# Replacements in a nanobody against a Shewanella DUF3024 protein

The target was a DUF3024 domain-containing protein from an unclassified Shewanella.

Target sequence: MAISEFEIKRCEKELDKFIDEHRPPVHVRDQLDISYQIENQSVVLFEIRANFRNPSEKLDIPIAKATYVKTQKVWKIYWQKSDLKWHVYEPVATVKHLEDFLNVVGQNEYDCFFS

Starting nanobody, numbered sequentially along the chain: EVQLVESGGGLVQAGGSLRLSCAASGRTFSNKRMGWFRQAPGKERTFVARISPKGGGTYYADSVKGRFTISRDNAKNTVYLQMNSLKPEDTAIYYCAAYNSIFPSLDWDYWGQGTQVTVSS

In silico complex, binder last:
């Protein structure tokens, strides 16, 4: 595990704050919401949507990823294009802190994140 | 939490130019997507332009592309709409709007009172 249990708890605190700040209003959440997952050295942000064909089923759509590079002590930022592959986020390819990644996504300057 | 006040409207001849301003109050202006909408007499309000929080992304309605330019000055908490080559069909009340969601598809949260633009032939 590249991210320690202590560091995971710190990441979760920052991520929970981001979710609370940016999730849609309560009455929309059955159709559109956001979540995150921490796996290995990566934090992935998801858009959650109801499946049109089966409304009781939710779809988790990956939209942004930050991967920690231990040797460089930076987070690399990726976004998922229509080809469903991760691409470097060219406007801001790396940041030092997870909070900076969350700020980049929250600004959504070029509408690359979330629909 | 955010108040928006438009200015710069008026009467102008076809082919002329106007620059609209939208002064925003509030501490979170620089993290908001801003936009302009317009409403012609007897018609529904329609989208004109929007600008990303830092100004790097702009989007325009087809009817104004190449003639209108949206910009922002975050130090002054102000959004601008430069309107060139004005036509009588541009006559409308122009509204400034602000949006605090990271979802581009959600509705706009805050609206100004509007400023009248009248383009005479």
């Amino acid at each position: 595990m590249a991210i320690s249990e202590f560091e995971i708890k710190r990441c979760e605190k920052e991520l929970d704050k981001f979710i609370d700040e940016h999730r849609p209003p309560v009455h929309v959440r059955d159709q559109l919401d956001i979540s995150y997952q921490i796996e290995n050295q990566s934090v992935v942000l998801f858009e959650i949507r109801a499946n049109f064909r089966n409304p009781s089923e939710k779809l988790d759509i990956p939209i942004a990823k930050a991967t920690y590079v231990k040797t460089q002590k930076v987070w690399k930022i990726y976004w998922q294009k229509s080809d469903l592959k991760w691409h470097v986020y060219e406007p801001v390819a790396t940041v030092k802190h997870l909070e900076d990644f969350l700020n980049v996504v929250g600004q959504n300057e070029y509408d690359c994140f979330f629909s | 939490e955010v108040q928006l006040v438009e200015s710069g409207g008026g009467l102008v001849q076809a082919g002329g130019s106007l620059r609209l301003s939208c002064a925003a109050s509030g501490r979170t202006f620089s993290n908001k997507r801003m936009g302009w909408f317009r409403q012609a007499p007897g018609k529904e309000r329609t989208f004109v332009a929007r600008i990303s929080p830092k100004g790097g992304g702009t989007y325009y309605a087809d009817s104004v592309k190449g003639r209108f330019t949206i910009s922002r000055d975050n130090a002054k908490n102000t959004v601008y709409l430069q309107m060139n080559s004005l036509k009588p069909e541009d006559t409308a009340i122009y509204y400034c709007a602000a949006y605090n969601s990271i979802f581009p598809s959600l509705d706009w949260d805050y609206w100004g009172q509007g400023t009248q633009v009248t383009v005479s032939s």

All structures and binding outcomes described here came from computation, and none was measured.

## Variant 1: N100->S/P104->L

Binding was evaluated for N100->S/P104->L, which was predicted to help. In the binder's CDR3 loop, P104 had rested against target D111, F114 and S115, whereas leucine met only D111. Position 100 made no lasting contact in either form, and binder I102 and S105 each lost a hydrogen bond. The contacts did not explain the gain, but the variant became the incumbent, the best design so far.

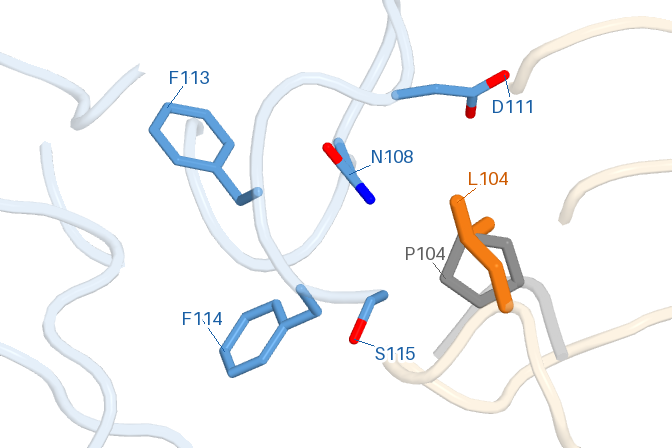
P104->L, with the old side chain gray, the new one orange, and target N108, D111, F113, F114 and S115 blue. Throughout, dashed lines are the polar contacts of just the one model drawn; the text follows the consensus of the predictions, so the two can differ.

## Variant 2: P53->Y/G57->H/F103->T

Model output for P53->Y/G57->H/F103->T showed greatly impaired binding. In CDR2, P53 had lain against target Q107, and G57 had grazed target E109 and Y110. In CDR3, F103 had nestled among target P24, L32, I34, E47 and F114. The variant could not be placed reliably on the target, and any of its replacements might have been responsible. The incumbent stayed.

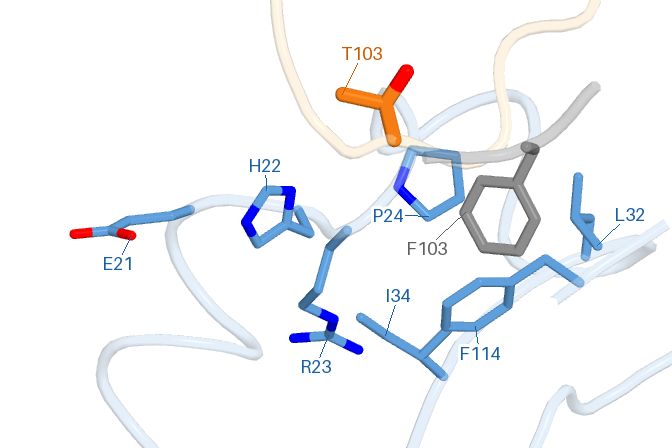
F103->T overlaid on the earlier design's pose, with target H22, P24, L32, I34 and F114.

## Variant 3: G57->F/L104->V

In the prediction, G57->F/L104->V rendered the binder far less sticky toward the target. Binder G57 had sat at the edge of target E109 and Y110, and L104 against target D111. No dependable complex emerged. A phenyl ring may have crowded CDR2, or branched valine may have suited CDR3 poorly. Neither replacement was kept.

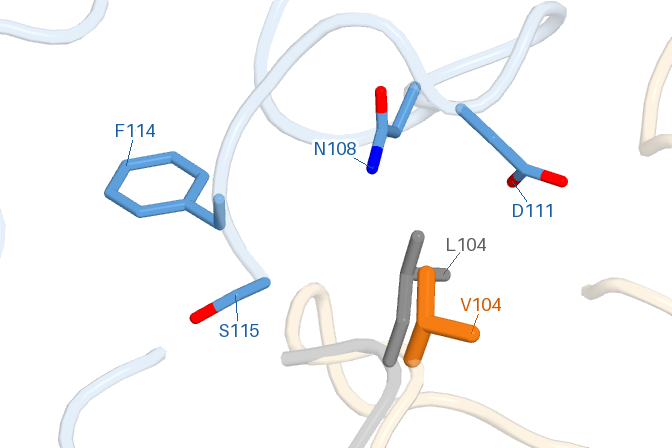
L104->V beside target N108, D111, F114 and S115.

## Variant 4: F103->T

Binding was evaluated for F103->T alone, which was predicted to hurt severely. The binder's phenylalanine had covered a largely hydrophobic patch formed by target P24, L32, I34, E47 and F114. With threonine, the binding arrangement became uncertain, probably because a short, polar side chain could not fill that space. This replacement, which was discarded, could by itself have accounted for the loss in variant 2.

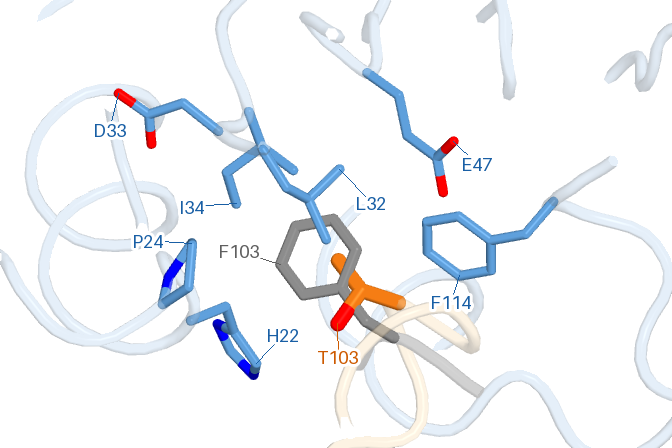
F103->T among target P24, L32, I34, E47 and F114.

## Variant 5: K54->L

Model output for K54->L showed essentially unaltered binding. Leucine gave up lysine's hydrogen bond to target Q107, but preserved the packing against Q107 and E109 and the backbone hydrogen bond to E109. The charged tip of this CDR2 residue therefore seemed dispensable. With no clear gain, the incumbent retained K54.

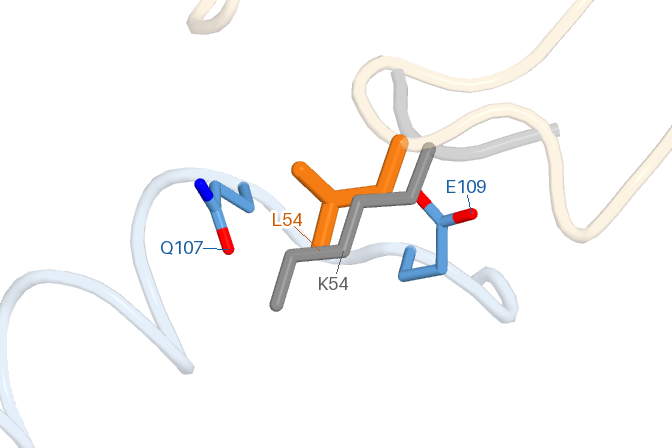
K54->L beside target Q107 and E109.

## Variant 6: R50->L/S105->E

As modelled, R50->L/S105->E made the binder much less sticky. R50 in CDR2 had formed a salt bridge with target D111, and S105 in CDR3 had bonded backbone to backbone with target S115. The new contacts could not be established. Removing a positive charge and adding a negative one plausibly worked against an acidic site, although the effects were not separated. The incumbent stood.

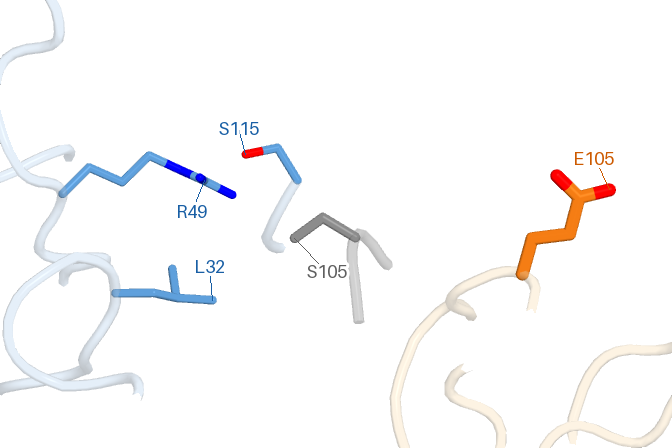
S105->E superimposed on the earlier design's pose, with target L32, R49 and S115.

## Variant 7: N31->D/K54->L/D107->P

Binding was evaluated for N31->D/K54->L/D107->P, which helped in the prediction. Binder L54 again lost the hydrogen bond to target Q107 while still lying against Q107 and E109. Binder positions 31 in CDR1 and 107 in CDR3 had no persistent target contact before or after.

Because K54->L alone had been neutral, the gain probably involved the other replacements or the combination. Proline might have stiffened CDR3, but the contacts offered no explanation. All three replacements entered the new incumbent.

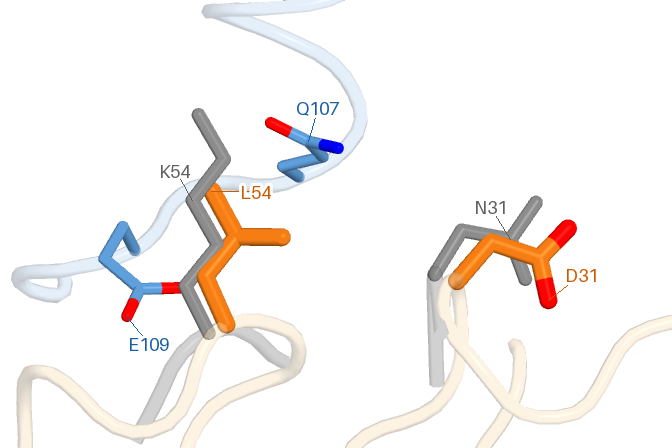
K54->L and N31->D, shown with target Q107 and E109.

## Variant 8: S52->I/L54->M/I102->M

Model output for S52->I/L54->M/I102->M indicated sharply impaired binding. Binder S52 had hydrogen-bonded to target E109, L54 had leaned on target Q107 and E109, and I102 had fitted against target H22, G106 and F114. No trustworthy arrangement was found. Extra bulk at 52 or a more flexible chain at 102 could have disturbed the fit, and the set was dropped.

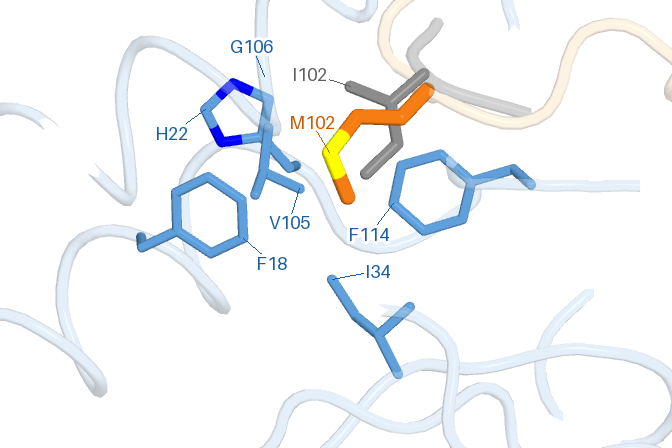
I102->M among target F18, H22, I34, G106 and F114.

## Variant 9: P53->Y/F103->I

In the calculation, P53->Y/F103->I left the binder far less sticky. Its position on the target was unresolved, and the incumbent remained. Isoleucine is hydrophobic but lacks the broad ring that binder F103 had laid against target L32, I34 and F114, so shape may have mattered. Tyrosine could equally have disrupted CDR2 where P53 had met target Q107.

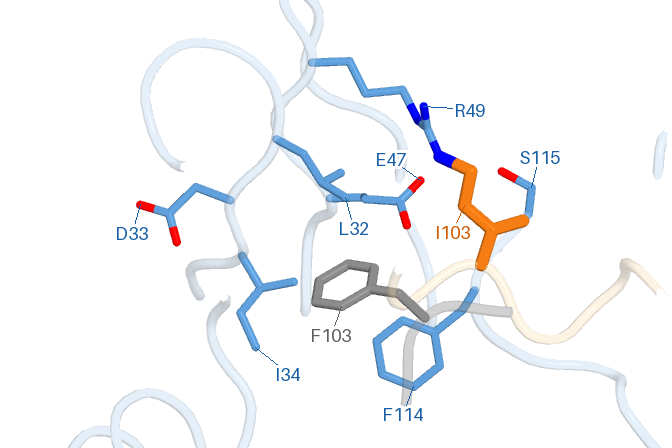
F103->I near target L32, I34, E47 and F114.

## Variant 10: G55->S

Binding was evaluated for G55->S, which was predicted to hurt greatly. The backbone of binder G55 had hydrogen-bonded to target E109, and serine yielded no convincing complex. Glycine adopts backbone angles unfavorable to other residues, so even a small side chain may have distorted this CDR2 turn. The incumbent kept glycine.

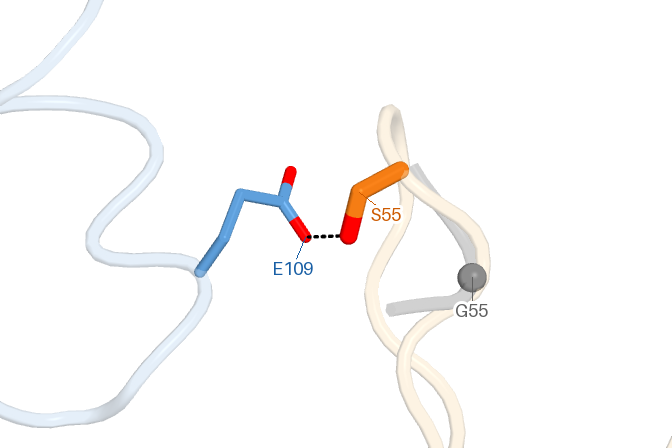
G55->S beside target E109.

## Variant 11: I102->R

Model output for I102->R showed heavily impaired binding. Binder I102 had been tucked against target H22, G106 and F114, whereas the arginine variant found no reliable placement. A long, charged side chain was probably costly to bury where a compact hydrocarbon had fitted. Isoleucine was retained.

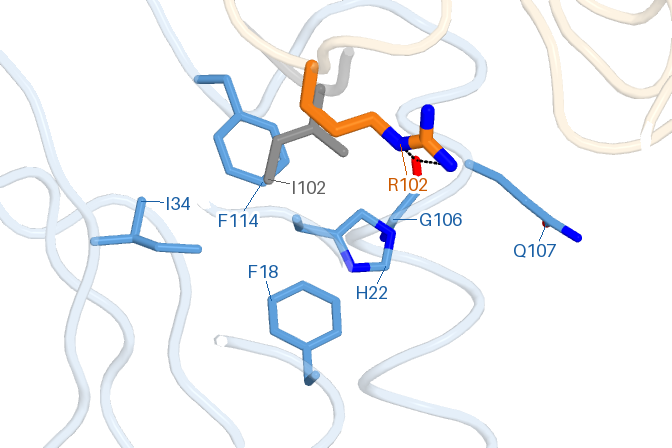
I102->R among target F18, H22, I34, G106 and F114.

## Variant 12: Y99->H/L104->R

In the model, Y99->H/L104->R rendered the binder stickier. In the incumbent, L104 had touched target D111 and S115 and shared a backbone hydrogen bond with S115. Arginine preserved these contacts and added a salt bridge to target D111 and hydrogen bonds to the backbones of D111 and F114.

Binder position 99 had no stable contact either way, and R33 lost its hydrogen bond to the backbone of target N108. Charge pairing was a plausible source of the gain, though H99 could have contributed indirectly. Both replacements were carried forward.

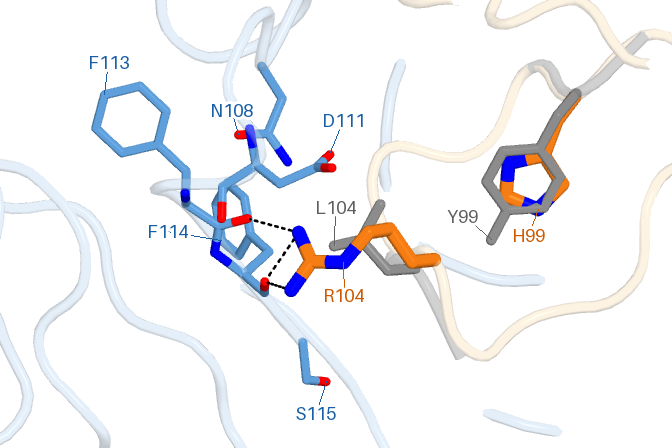
L104->R and Y99->H, shown with target N108, D111, F113, F114 and S115.

## Variant 13: L54->R/I102->F/S105->R

Binding was evaluated for L54->R/I102->F/S105->R, which was computed to hurt badly. Binder R54 kept its contacts with target E109 but no longer lay against Q107. F102 retained isoleucine's partners and also reached target F18. R105 merely brushed target S115, where serine had brushed both L32 and S115. These modest shifts did not explain so large a loss, and the incumbent was unchanged.

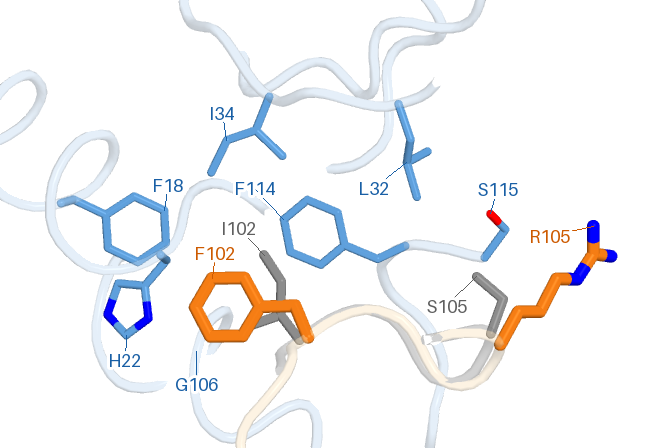
I102->F and S105->R, with target F18, H22, L32, G106, F114 and S115.

## Variant 14: S52->G

Model output for S52->G showed improved binding. Binder S52 had packed against target E109 and hydrogen-bonded to it, whereas glycine scarcely reached it. Elsewhere, the backbones of binder G57 and I102 gained hydrogen bonds to target E109 and N108, respectively. Binder Y59 traded its hydrogen bond to target D111 for one to the backbone of Y110.

Removing the side chain may have let CDR2 settle more closely around the target's glutamate, repaying the lost bond. This variant became the incumbent.

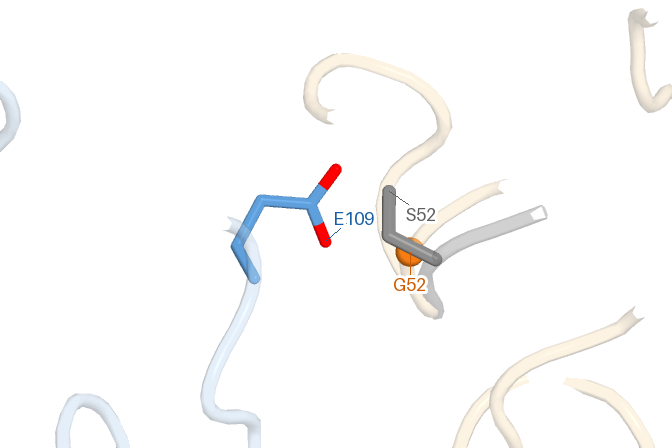
S52->G beside target E109.

## Variant 15: G52->S/R104->P

By prediction, G52->S/R104->P made the binder less sticky. Both replacements restored starting residues. Serine regained its hydrogen bond to target E109, but the bonds recently gained by binder G57 and Y59 disappeared, as did the salt bridge from R50 to target D111.

Proline still touched target D111 and S115 but lost arginine's backbone hydrogen bond to S115, consistent with its lack of an amide hydrogen. Either replacement could have contributed, and neither was adopted.

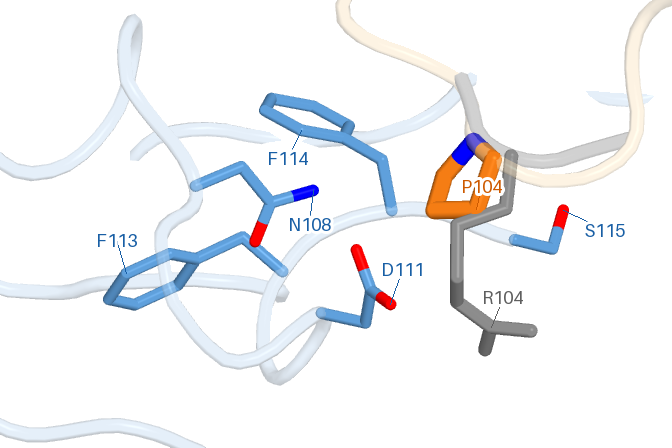
R104->P near target N108, D111, F113, F114 and S115.

## Variant 16: P53->G/G55->S

Binding was evaluated for P53->G/G55->S, which was predicted to hurt severely. Binder P53 had rested on target Q107 and E109, and the G55 backbone had bonded to E109. The variant had no well-defined binding position. Since G55->S had been very damaging alone, the effect of losing proline could not be judged. The incumbent held.

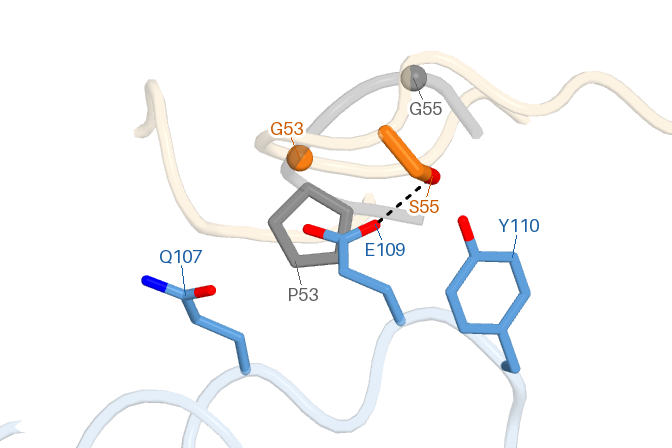
G55->S and P53->G beside target Q107, E109 and Y110.

## The final design

Variant 14 was the best overall, with predicted binding far better than that of the starting nanobody and a confidently modelled interface. It carried N31->D/S52->G/K54->L/Y99->H/N100->S/P104->R/D107->P.

Final sequence: EVQLVESGGGLVQAGGSLRLSCAASGRTFSDKRMGWFRQAPGKERTFVARIGPLGGGTYYADSVKGRFTISRDNAKNTVYLQMNSLKPEDTAIYYCAAHSSIFRSLPWDYWGQGTQVTVSS

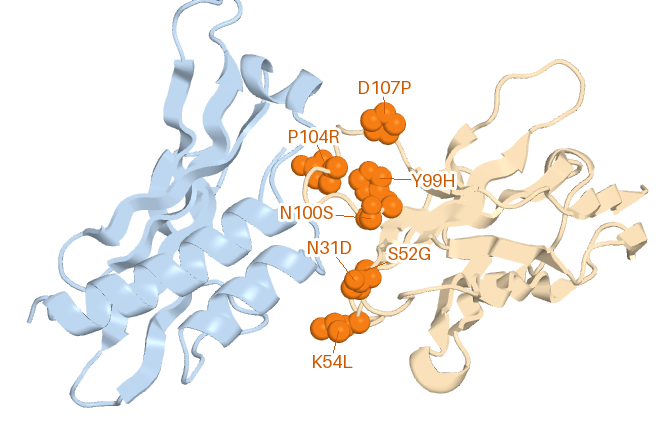
The final complex, with the target pale blue, the binder pale orange, and side chains that differ from the start as orange spheres.

## What this target wants from a binder

The predictions favored hydrophobic CDR3 side chains of particular shapes: isoleucine at 102 against target H22, G106 and F114, and phenylalanine at 103 against the patch around target L32, I34 and F114. Arginine at 102 and threonine at 103 were each strongly disfavored. Other hydrophobic residues there also fared poorly, but were tried only in combinations.

Around target E109, the predictions favored a glycine-rich CDR2 that offered backbone hydrogen bonds from positions 54 to 57. Glycine was preferred to serine at both 52 and 55, suggesting that added bulk should be avoided there, while 54 accepted lysine or leucine.

Near target D111, the favored design presented positive charge. Binder R33 and R50 formed salt bridges to it, while R104 lay against it and, like S105, bonded backbone to backbone with target S115. The R104 salt bridge seen in variant 12 was absent from the final model, so the value of that charge was less certain. Overall, the predictions favored keeping arginines near the target's aspartate, an uncrowded loop around its glutamate, and well-fitted nonpolar side chains on its hydrophobic patch.